The target is a PTS EIIA type-1 domain-containing protein from Bacillaceae.

Target sequence: MNQRNHLSVLSPFSGRVRNLAEAPKTKFARKMLGEGIGVEPTEGRATSPVNGEVVQVFPTKHAVTIATDSNVELMIQVGMESNELEGKGFQVHVKEKDQVKKGDPLITFDVDLLKNNLTSILSPVVVVNPNKIKEIHYTDVTNAKHNQTILYDVELAADGDSME

Starting minibinder sequence: MEEEFEEKIEELAEDFEELAKNFDEYDYEEYAEEMAKKLKKFIDKLDRDEDEVFAAVYEILQEYDGEDSRRARNFFIFVLMQYFDD

Predicted starting complex, target first:
């Protein structure tokens, strides 16, 4: 009925759930890039957390952004500063304008390569246009399984507040 | 002074929007370096906190829905991640 005002964000990753503030020297910890949480992946796959449209695939293949029917934009990034790998160790399975459903593959990656080359494999799952949301409720779960664990629930702003 | 800051922030946001209209995602690197240099010069000249400038520009980029505004936000994020220390 009114479930369109509520969005459940599934984990794209299996791994340990971390508050982004735990990476204190990152723009994610300073909330510059939106609101969300992170996962340290133990498996080399990222699956879609929502149903929606792929609206950006980064040229370095480390991140994608998905927009829902409610215009919530979710960015899934594998690792920190991973654009510096220039695509090495990543494989993207979607392109812009693709429609995806929860659990659809987005990115596969080499976990060991990332651990050896990045300062952190903490992987943000963030809402990059938080003006569309009224409230976020984060999980208490400390270990996520991809496409099963809800990382957070988003309560959307009322129609009058969220309209263009 | 506050008026000058706000005017410059609006100009920066418009620059991000205008550049994002005119290239594929794979052109980001060349234009990203130019925009990073503009941001660095603005921050230095006005002696403002880097995070304050970033938040102000990003706030404007969030005002509108639409592909152009979305691309501008994504381009801004790319610039910050590529050219500014955490």
């Amino acid at each position: 009925m009114n479930q369109r005002n509520h969005l459940s964000v599934l984990s794209p990753f299996s791994g340990r759930v971390r508050n982004l503030a735990e990476a204190p020297k990152t723009k994610f910890a300073r909330k510059m890039l939106g609101e969300g949480i992170g996962v340290e992946p133990t498996e080399g796959r990222a699956t879609s957390p929502v149903n929606g449209e792929v609206v950006q695939v980064f040229p370095t293949k480390h991140a994608v952004t998905i927009a829902t029917d409610s215009n919530v934009e979710l960015m899934i990034q594998v690792g920190m500063e991973s654009n510096e790998l220039e695509g090495k160790g990543f494989q993207v399975h979607v392109k812009e304008k693709d429609q995806v459903k929860k659990g659809d593959p987005l990115i596969t990656f080499d976990v060991d390569l990332l651990k050896n080359n990045l300062t952190s494999i903490l992987s943000p799952v963030v809402v990059v246009n938080p003006n569309k949301i009224k409230e976020i409720h984060y999980t208490d779960v400390t270990n996520a399984k991809h496409n099963q664990t809800i990382l957070y629930d988003v309560e959307l702003a009322a129609d009058g507040d969220s309209m263009e | 002074m506050e008026e000058e800051f706000e005017e410059k922030i609006e100009e920066l946001a418009e620059d991000f929007e205008e550049l994002a209209k005119n290239f594929d995602e794979y052109d980001y690197e060349e234009y990203a370096e130019e925009m990073a240099k503009k941001l660095k010069k603005f921050i230095d000249k006005l002696d403002r906190d880097e995070d304050e400038v970033f938040a102000a520009v990003y706030e404007i980029l969030q005002e509108y829905d639409g592909e152009d505004s979305r691309r501008a936000r994504n381009f801004f994020i790319f610039v910050l991640m590529q050219y500014f220390d955490d």

All structures and binding changes here are computational predictions, not experimental observations.

What is the expected effect of p.Arg73Val with p.Asp85Lys on the starting binder, our first incumbent? Binding is expected to diminish, and the model cannot place this design reliably on the target. Binder Arg73, in helix 4, forms a salt bridge with target Glu73 that valine cannot make. Binder Asp85, in the terminal loop, only grazes target Lys27, which a lysine might repel. Either mutation could be responsible.

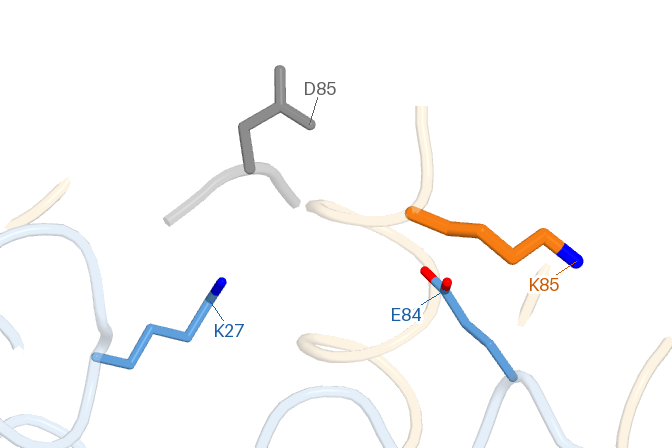
The p.Asp85Lys site near target Lys27 and Glu84, overlaid on the earlier pose, with the old side chain gray, the new one orange and target residues blue. Each close-up shows one of several predicted models, with close polar atoms joined by dashes; the text counts only contacts that most of the models share.

How does p.Tyr28Trp with p.Glu59Leu stack up against the incumbent? It falls behind in predicted binding, again without a dependable pose. Binder Tyr28, in helix 2, hydrogen-bonds to target Gln56 and rests against target Pro59, while binder Glu59, in helix 3, has no lasting contact. Tryptophan is bulkier and lacks the hydroxyl, so it may fit poorly, although its effect is not isolated.

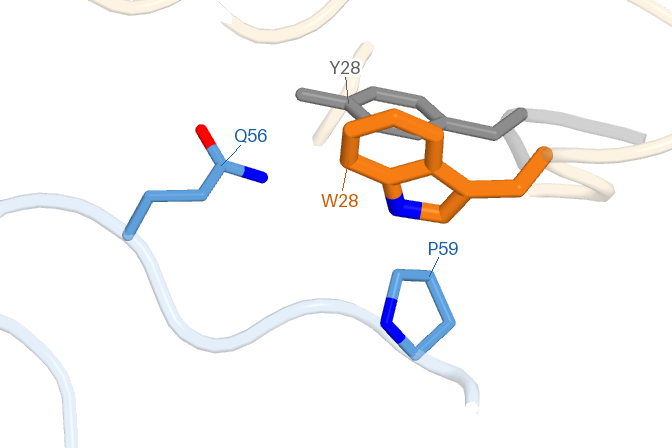
The p.Tyr28Trp mutation beside target Gln56 and Pro59.

Does p.Glu59Asp with p.Asp86Glu bind less well than the incumbent? No, it is predicted to bind about as well. Binder position 59 still has no steady partner. The binder's terminal Asp86 lies near the like-charged target Glu81, and glutamate there merely brushes target Lys25, Thr26 and Glu81. Both mutations preserve charge, which may explain the similar result.

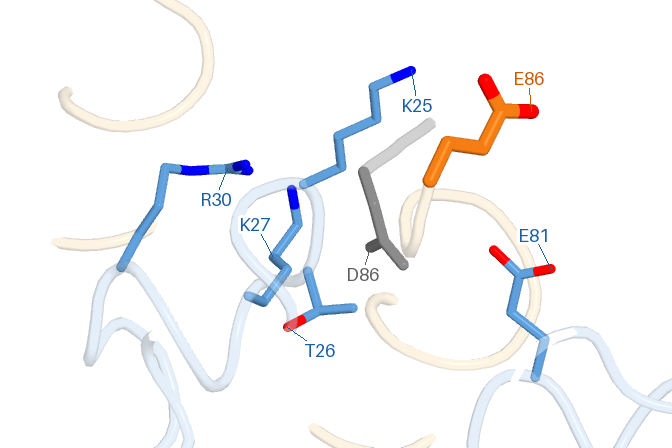
The p.Asp86Glu mutation with target Lys25, Thr26, Lys27, Arg30 and Glu81.

How does p.Glu25Asp with p.Asp65Glu alter recognition of the target? Predicted recognition is essentially unchanged. Binder position 25, in helix 2, still holds an acid near target Glu96, and binder loop position 65 keeps its salt bridge to target Lys132. Binder Met81 loses touch with target Phe28, at no evident net cost.

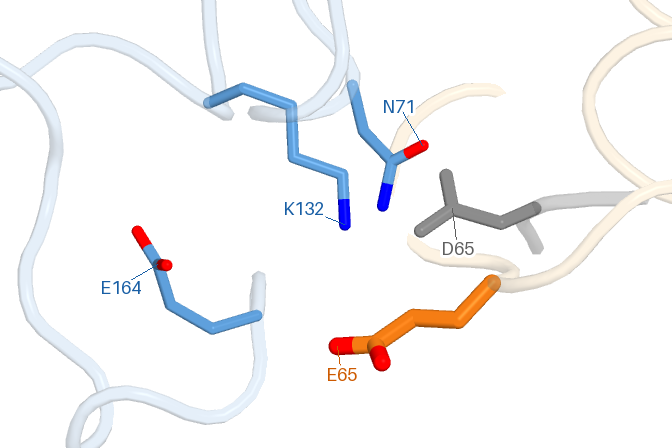
The p.Asp65Glu mutation with target Asn71, Lys132 and Glu164.

Would you classify p.Gln62Leu with p.Asp86Asn as affinity-enhancing, affinity-reducing or neutral? It is predicted to be affinity-enhancing and becomes the incumbent. In binder helix 3, Gln62 lies against target Pro130, whereas leucine also reaches target Asn129. Binder Asn86 touches the target only lightly but removes a negative charge near target Glu81. Better nonpolar packing and less repulsion are both plausible contributors.

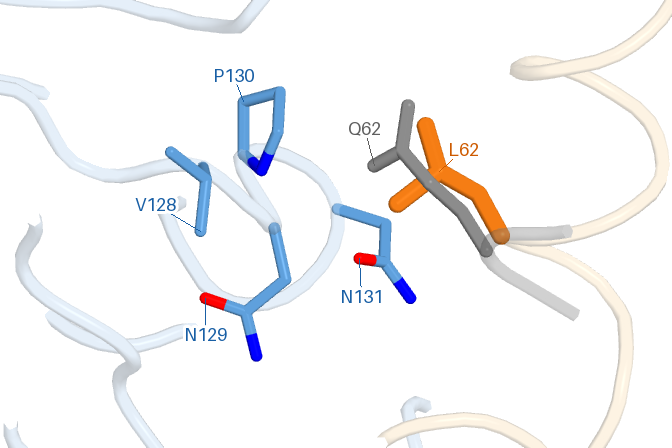
The p.Gln62Leu mutation beside target Val128, Asn129, Pro130 and Asn131.

What happens to affinity when p.Asn74Glu and p.Met81Trp enter binder helix 4? Predicted affinity falls. Binder Glu74 keeps the contacts with target Gln56 and adds target Val55, but brings a like charge near target Glu73. Binder Met81 nestles among target Phe28, Phe58, Met75 and Gln77. Tryptophan also reaches target Lys27, Leu33 and His62 and hydrogen-bonds to target Gln77. Repulsion or crowding may outweigh the broader contact.

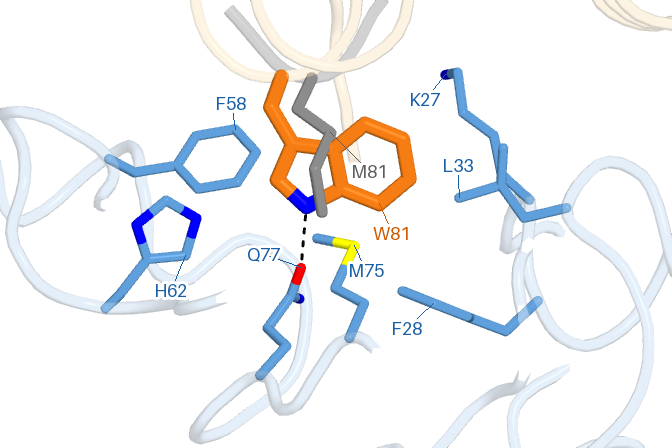
The p.Met81Trp mutation among target Lys27, Phe28, Leu33, Phe58, His62, Met75 and Gln77.

In brief, what should p.Asp51Glu with p.Arg70Gln do to binding? It is expected to diminish binding. In binder helix 3, Glu51 preserves the salt bridge to target Arg30 and the packing against target Met32. In helix 4, binder Arg70 lies on target Val55, hydrogen-bonds to target Asn71 and pairs with target Glu73. Glutamine keeps the Val55 contact, but loses the Asn71 bond and offers Glu73 only a neutral hydrogen bond, a plausible source of the decline.

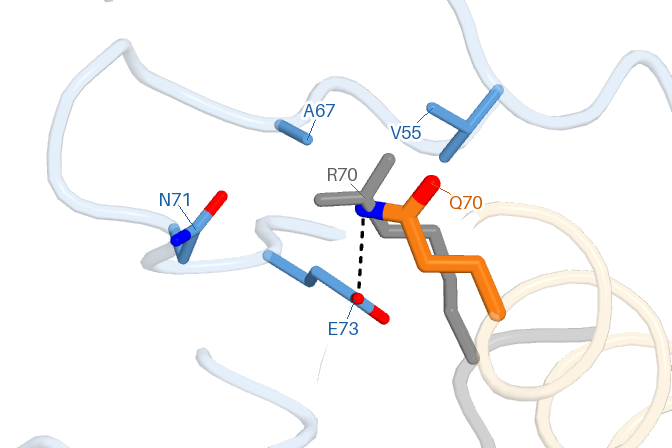
The p.Arg70Gln mutation with target Val55, Ala67, Asn71 and Glu73.

Where does p.Asp51Val with p.Arg70His stand against the incumbent? It trails in predicted binding, and the pose shifts. Binder Val51 gives up target Arg30 and Met32 for target Lys27 and Phe28, while binder His70 retains only target Val55. Losing salt bridges at both positions probably costs more than the new packing returns.

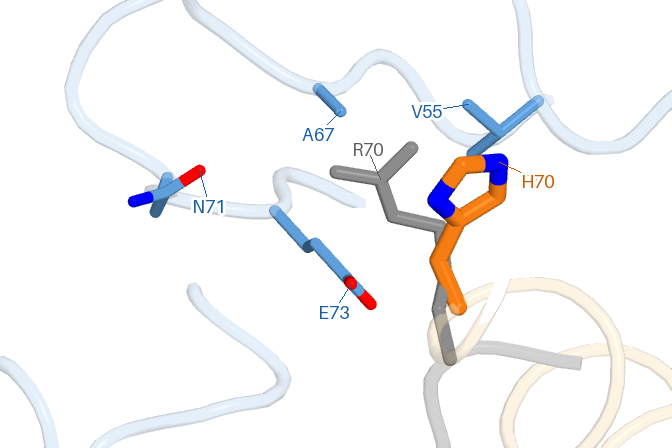
The p.Arg70His mutation with target Val55, Ala67, Asn71 and Glu73.

Is p.Arg73Lys with p.Leu80Arg a weaker binder than the incumbent? Yes, it is predicted to bind less well. Binder Lys73 maintains the salt bridge to target Glu73. Binder Leu80, in helix 4, leans on target Lys27. Arginine adds contact with target Leu33 but sets a positive charge beside that lysine. Repulsion is a reasonable suspect, though the change at 73 may also matter.

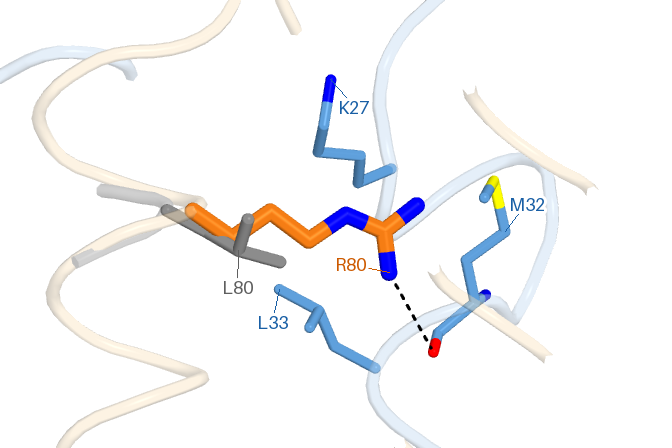
The p.Leu80Arg mutation beside target Lys27, Met32 and Leu33.

What does p.Glu50Ile do to recognition of the target? Modelled recognition stays about the same, and the incumbent remains. Binder Glu50, in helix 3, only skims target Lys27, and isoleucine finds no steady partner. This peripheral acid appears to contribute little.

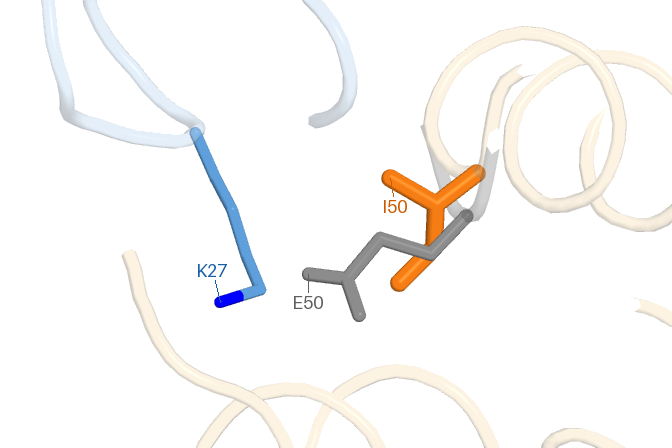
The p.Glu50Ile mutation near target Lys27.

Is p.Leu80Tyr best classed as affinity-enhancing, affinity-reducing or neutral? It is affinity-enhancing in the prediction and becomes the incumbent. Binder Tyr80 keeps leucine's contact with target Lys27 and extends over target Met32 and Leu33. Elsewhere, binder Gln82 gains a hydrogen bond to target Asn83, while binder Phe54 leaves target Lys27. This lone mutation earns the credit, probably because its ring covers a nonpolar patch without arginine's charge.

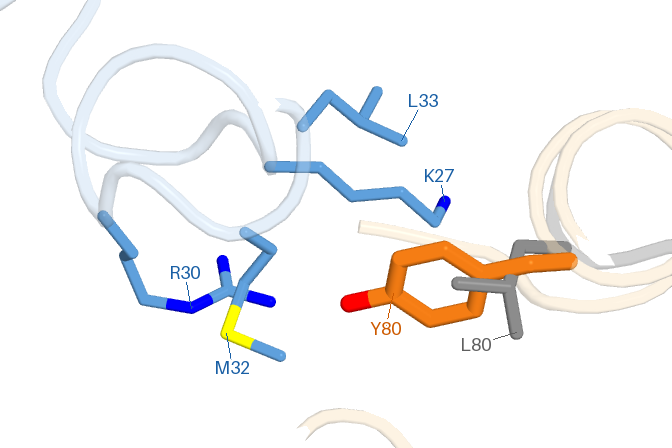
The p.Leu80Tyr mutation with target Lys27, Arg30, Met32 and Leu33.

How does affinity respond to p.Phe54Ala with p.Arg71Lys? Computed affinity falls. At binder position 54, in helix 3, both side chains scarcely reach target Met32, and position 71, in helix 4, has no steady contact either way. Binder Met81 loses target Met75, but the mutated residues' own contacts do not explain the decline.

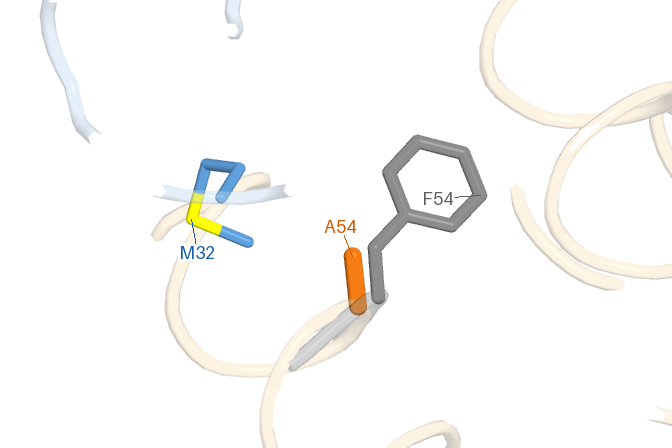
The p.Phe54Ala mutation near target Met32.

What effect on binding is expected from p.Ala36Ile with p.Arg71Lys? Binding is expected to diminish sharply. Neither binder position steadily touches the target, yet binder Tyr28, Asp51 and Asp65 lose target Pro59, Met32 and Lys132, respectively. The larger isoleucine in helix 2 may disturb the binder's own packing, although Lys71, present in the previous design too, could contribute.

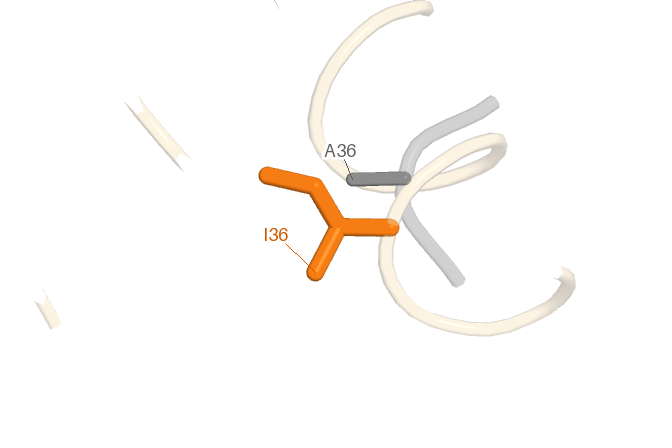
The p.Ala36Ile mutation, with no target residue near enough to draw.

How does p.Asp51Glu with p.Ala55Leu compare with the incumbent? It comes out behind in predicted binding. Binder Glu51 again keeps target Arg30 and Met32. In helix 3, binder Leu55 presses against target Met32, which alanine hardly reaches, but binder Ile77 and Tyr80 both lose target Leu33. Extra bulk may unsettle the neighbouring packing, though Glu51 cannot be cleared of blame.

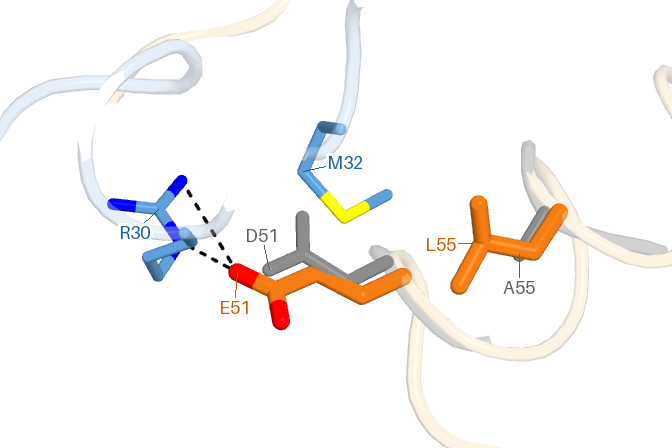
The p.Asp51Glu and p.Ala55Leu mutations beside target Arg30 and Met32.

Does p.Phe54Thr with p.Asn74Ala bind less well than the incumbent? No, it is predicted to bind better and takes over. Binder Thr54 remains marginal to target Met32. Binder Ala74 gives up asparagine's hydrogen bonds involving the backbone at target Val55 and Gln56, but still rests against Gln56. Binder Tyr28, Arg70 and Ile77 gain packing with target Gln56, Ala67 and Phe58, respectively, while binder Asp65 loses its salt bridge and binder Met81 leaves target Phe58. A small residue at 74 may let helix 4 settle closer, but neither mutation is tested alone.

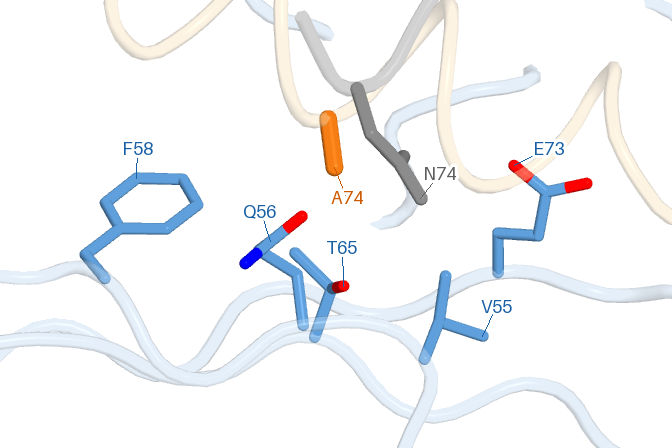
The p.Asn74Ala mutation with target Val55, Gln56, Phe58, Thr65 and Glu73.

How is recognition altered by p.Glu52Leu with p.Ala55Leu? Predicted recognition worsens greatly. Neither leucine in binder helix 3 makes steady target contact, and the pose shifts. Despite some new packing, binder Tyr58 loses its hydrogen bond to the backbone of target Val128, binder Leu62 leaves target Asn129, and binder Glu29 leaves target Pro59. The effect seems indirect, and Leu55 is a suspect because both designs carrying it fare worse.

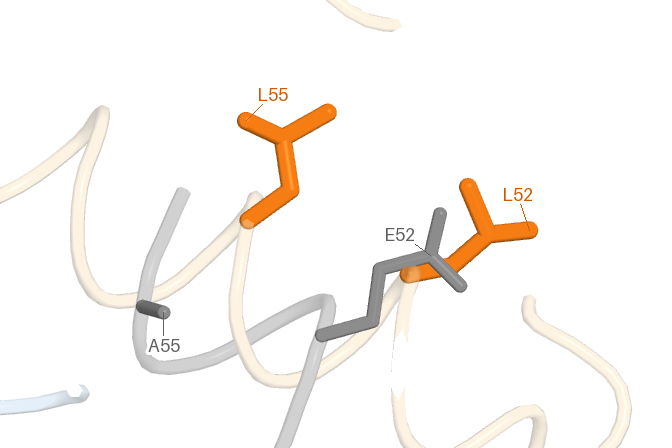
The p.Ala55Leu and p.Glu52Leu mutations, with the old binder overlaid on the new pose and no target residue near enough to draw.

The best design overall carries p.Phe54Thr, p.Gln62Leu, p.Asn74Ala, p.Leu80Tyr and p.Asp86Asn. It has a confidently modelled interface and is predicted to bind far better than the start.

Final sequence: MEEEFEEKIEELAEDFEELAKNFDEYDYEEYAEEMAKKLKKFIDKLDRDEDEVTAAVYEILLEYDGEDSRRARAFFIFVYMQYFDN

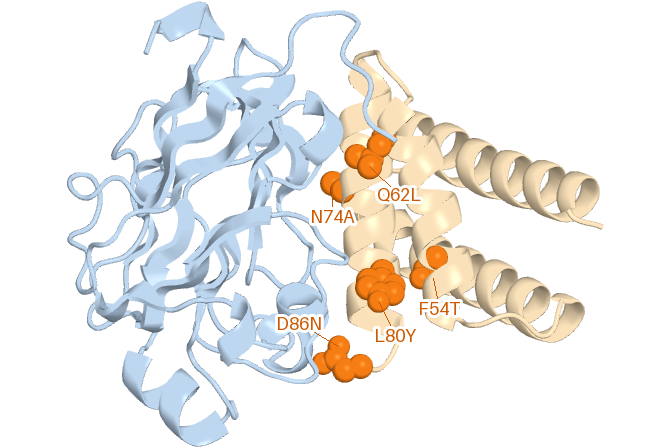
The final complex, with the target pale blue, the binder pale orange and side chains that differ from the start as orange spheres.

What does this target want from a binder? The predictions favor a largely nonpolar face on helix 4. Binder Ile77, Phe78 and Met81 cover target Phe28, Leu33, Phe58, Pro59, Met75 and Val128. The clearest single gain is an uncharged aromatic residue at binder position 80, spanning target Lys27, Met32 and Leu33. Around this core, they favor keeping binder Arg70 and Arg73 beside target Glu73, Tyr28 against target Gln56 and Pro59, Asp51 by target Met32, and Tyr58 bonded to the backbone of target Val128. With less certainty, because the mutations come in pairs, they favor binder leucine at 62, alanine at 74, threonine at 54 and a neutral amide at 86 near target Glu81.

The same paired evidence argues against adding an acid near target Glu73, placing a positive charge near target Lys27, or enlarging binder positions 28, 36, 55 and 81. More contact does not guarantee better predicted binding, and even mutations away from the interface can disrupt the modelled fit.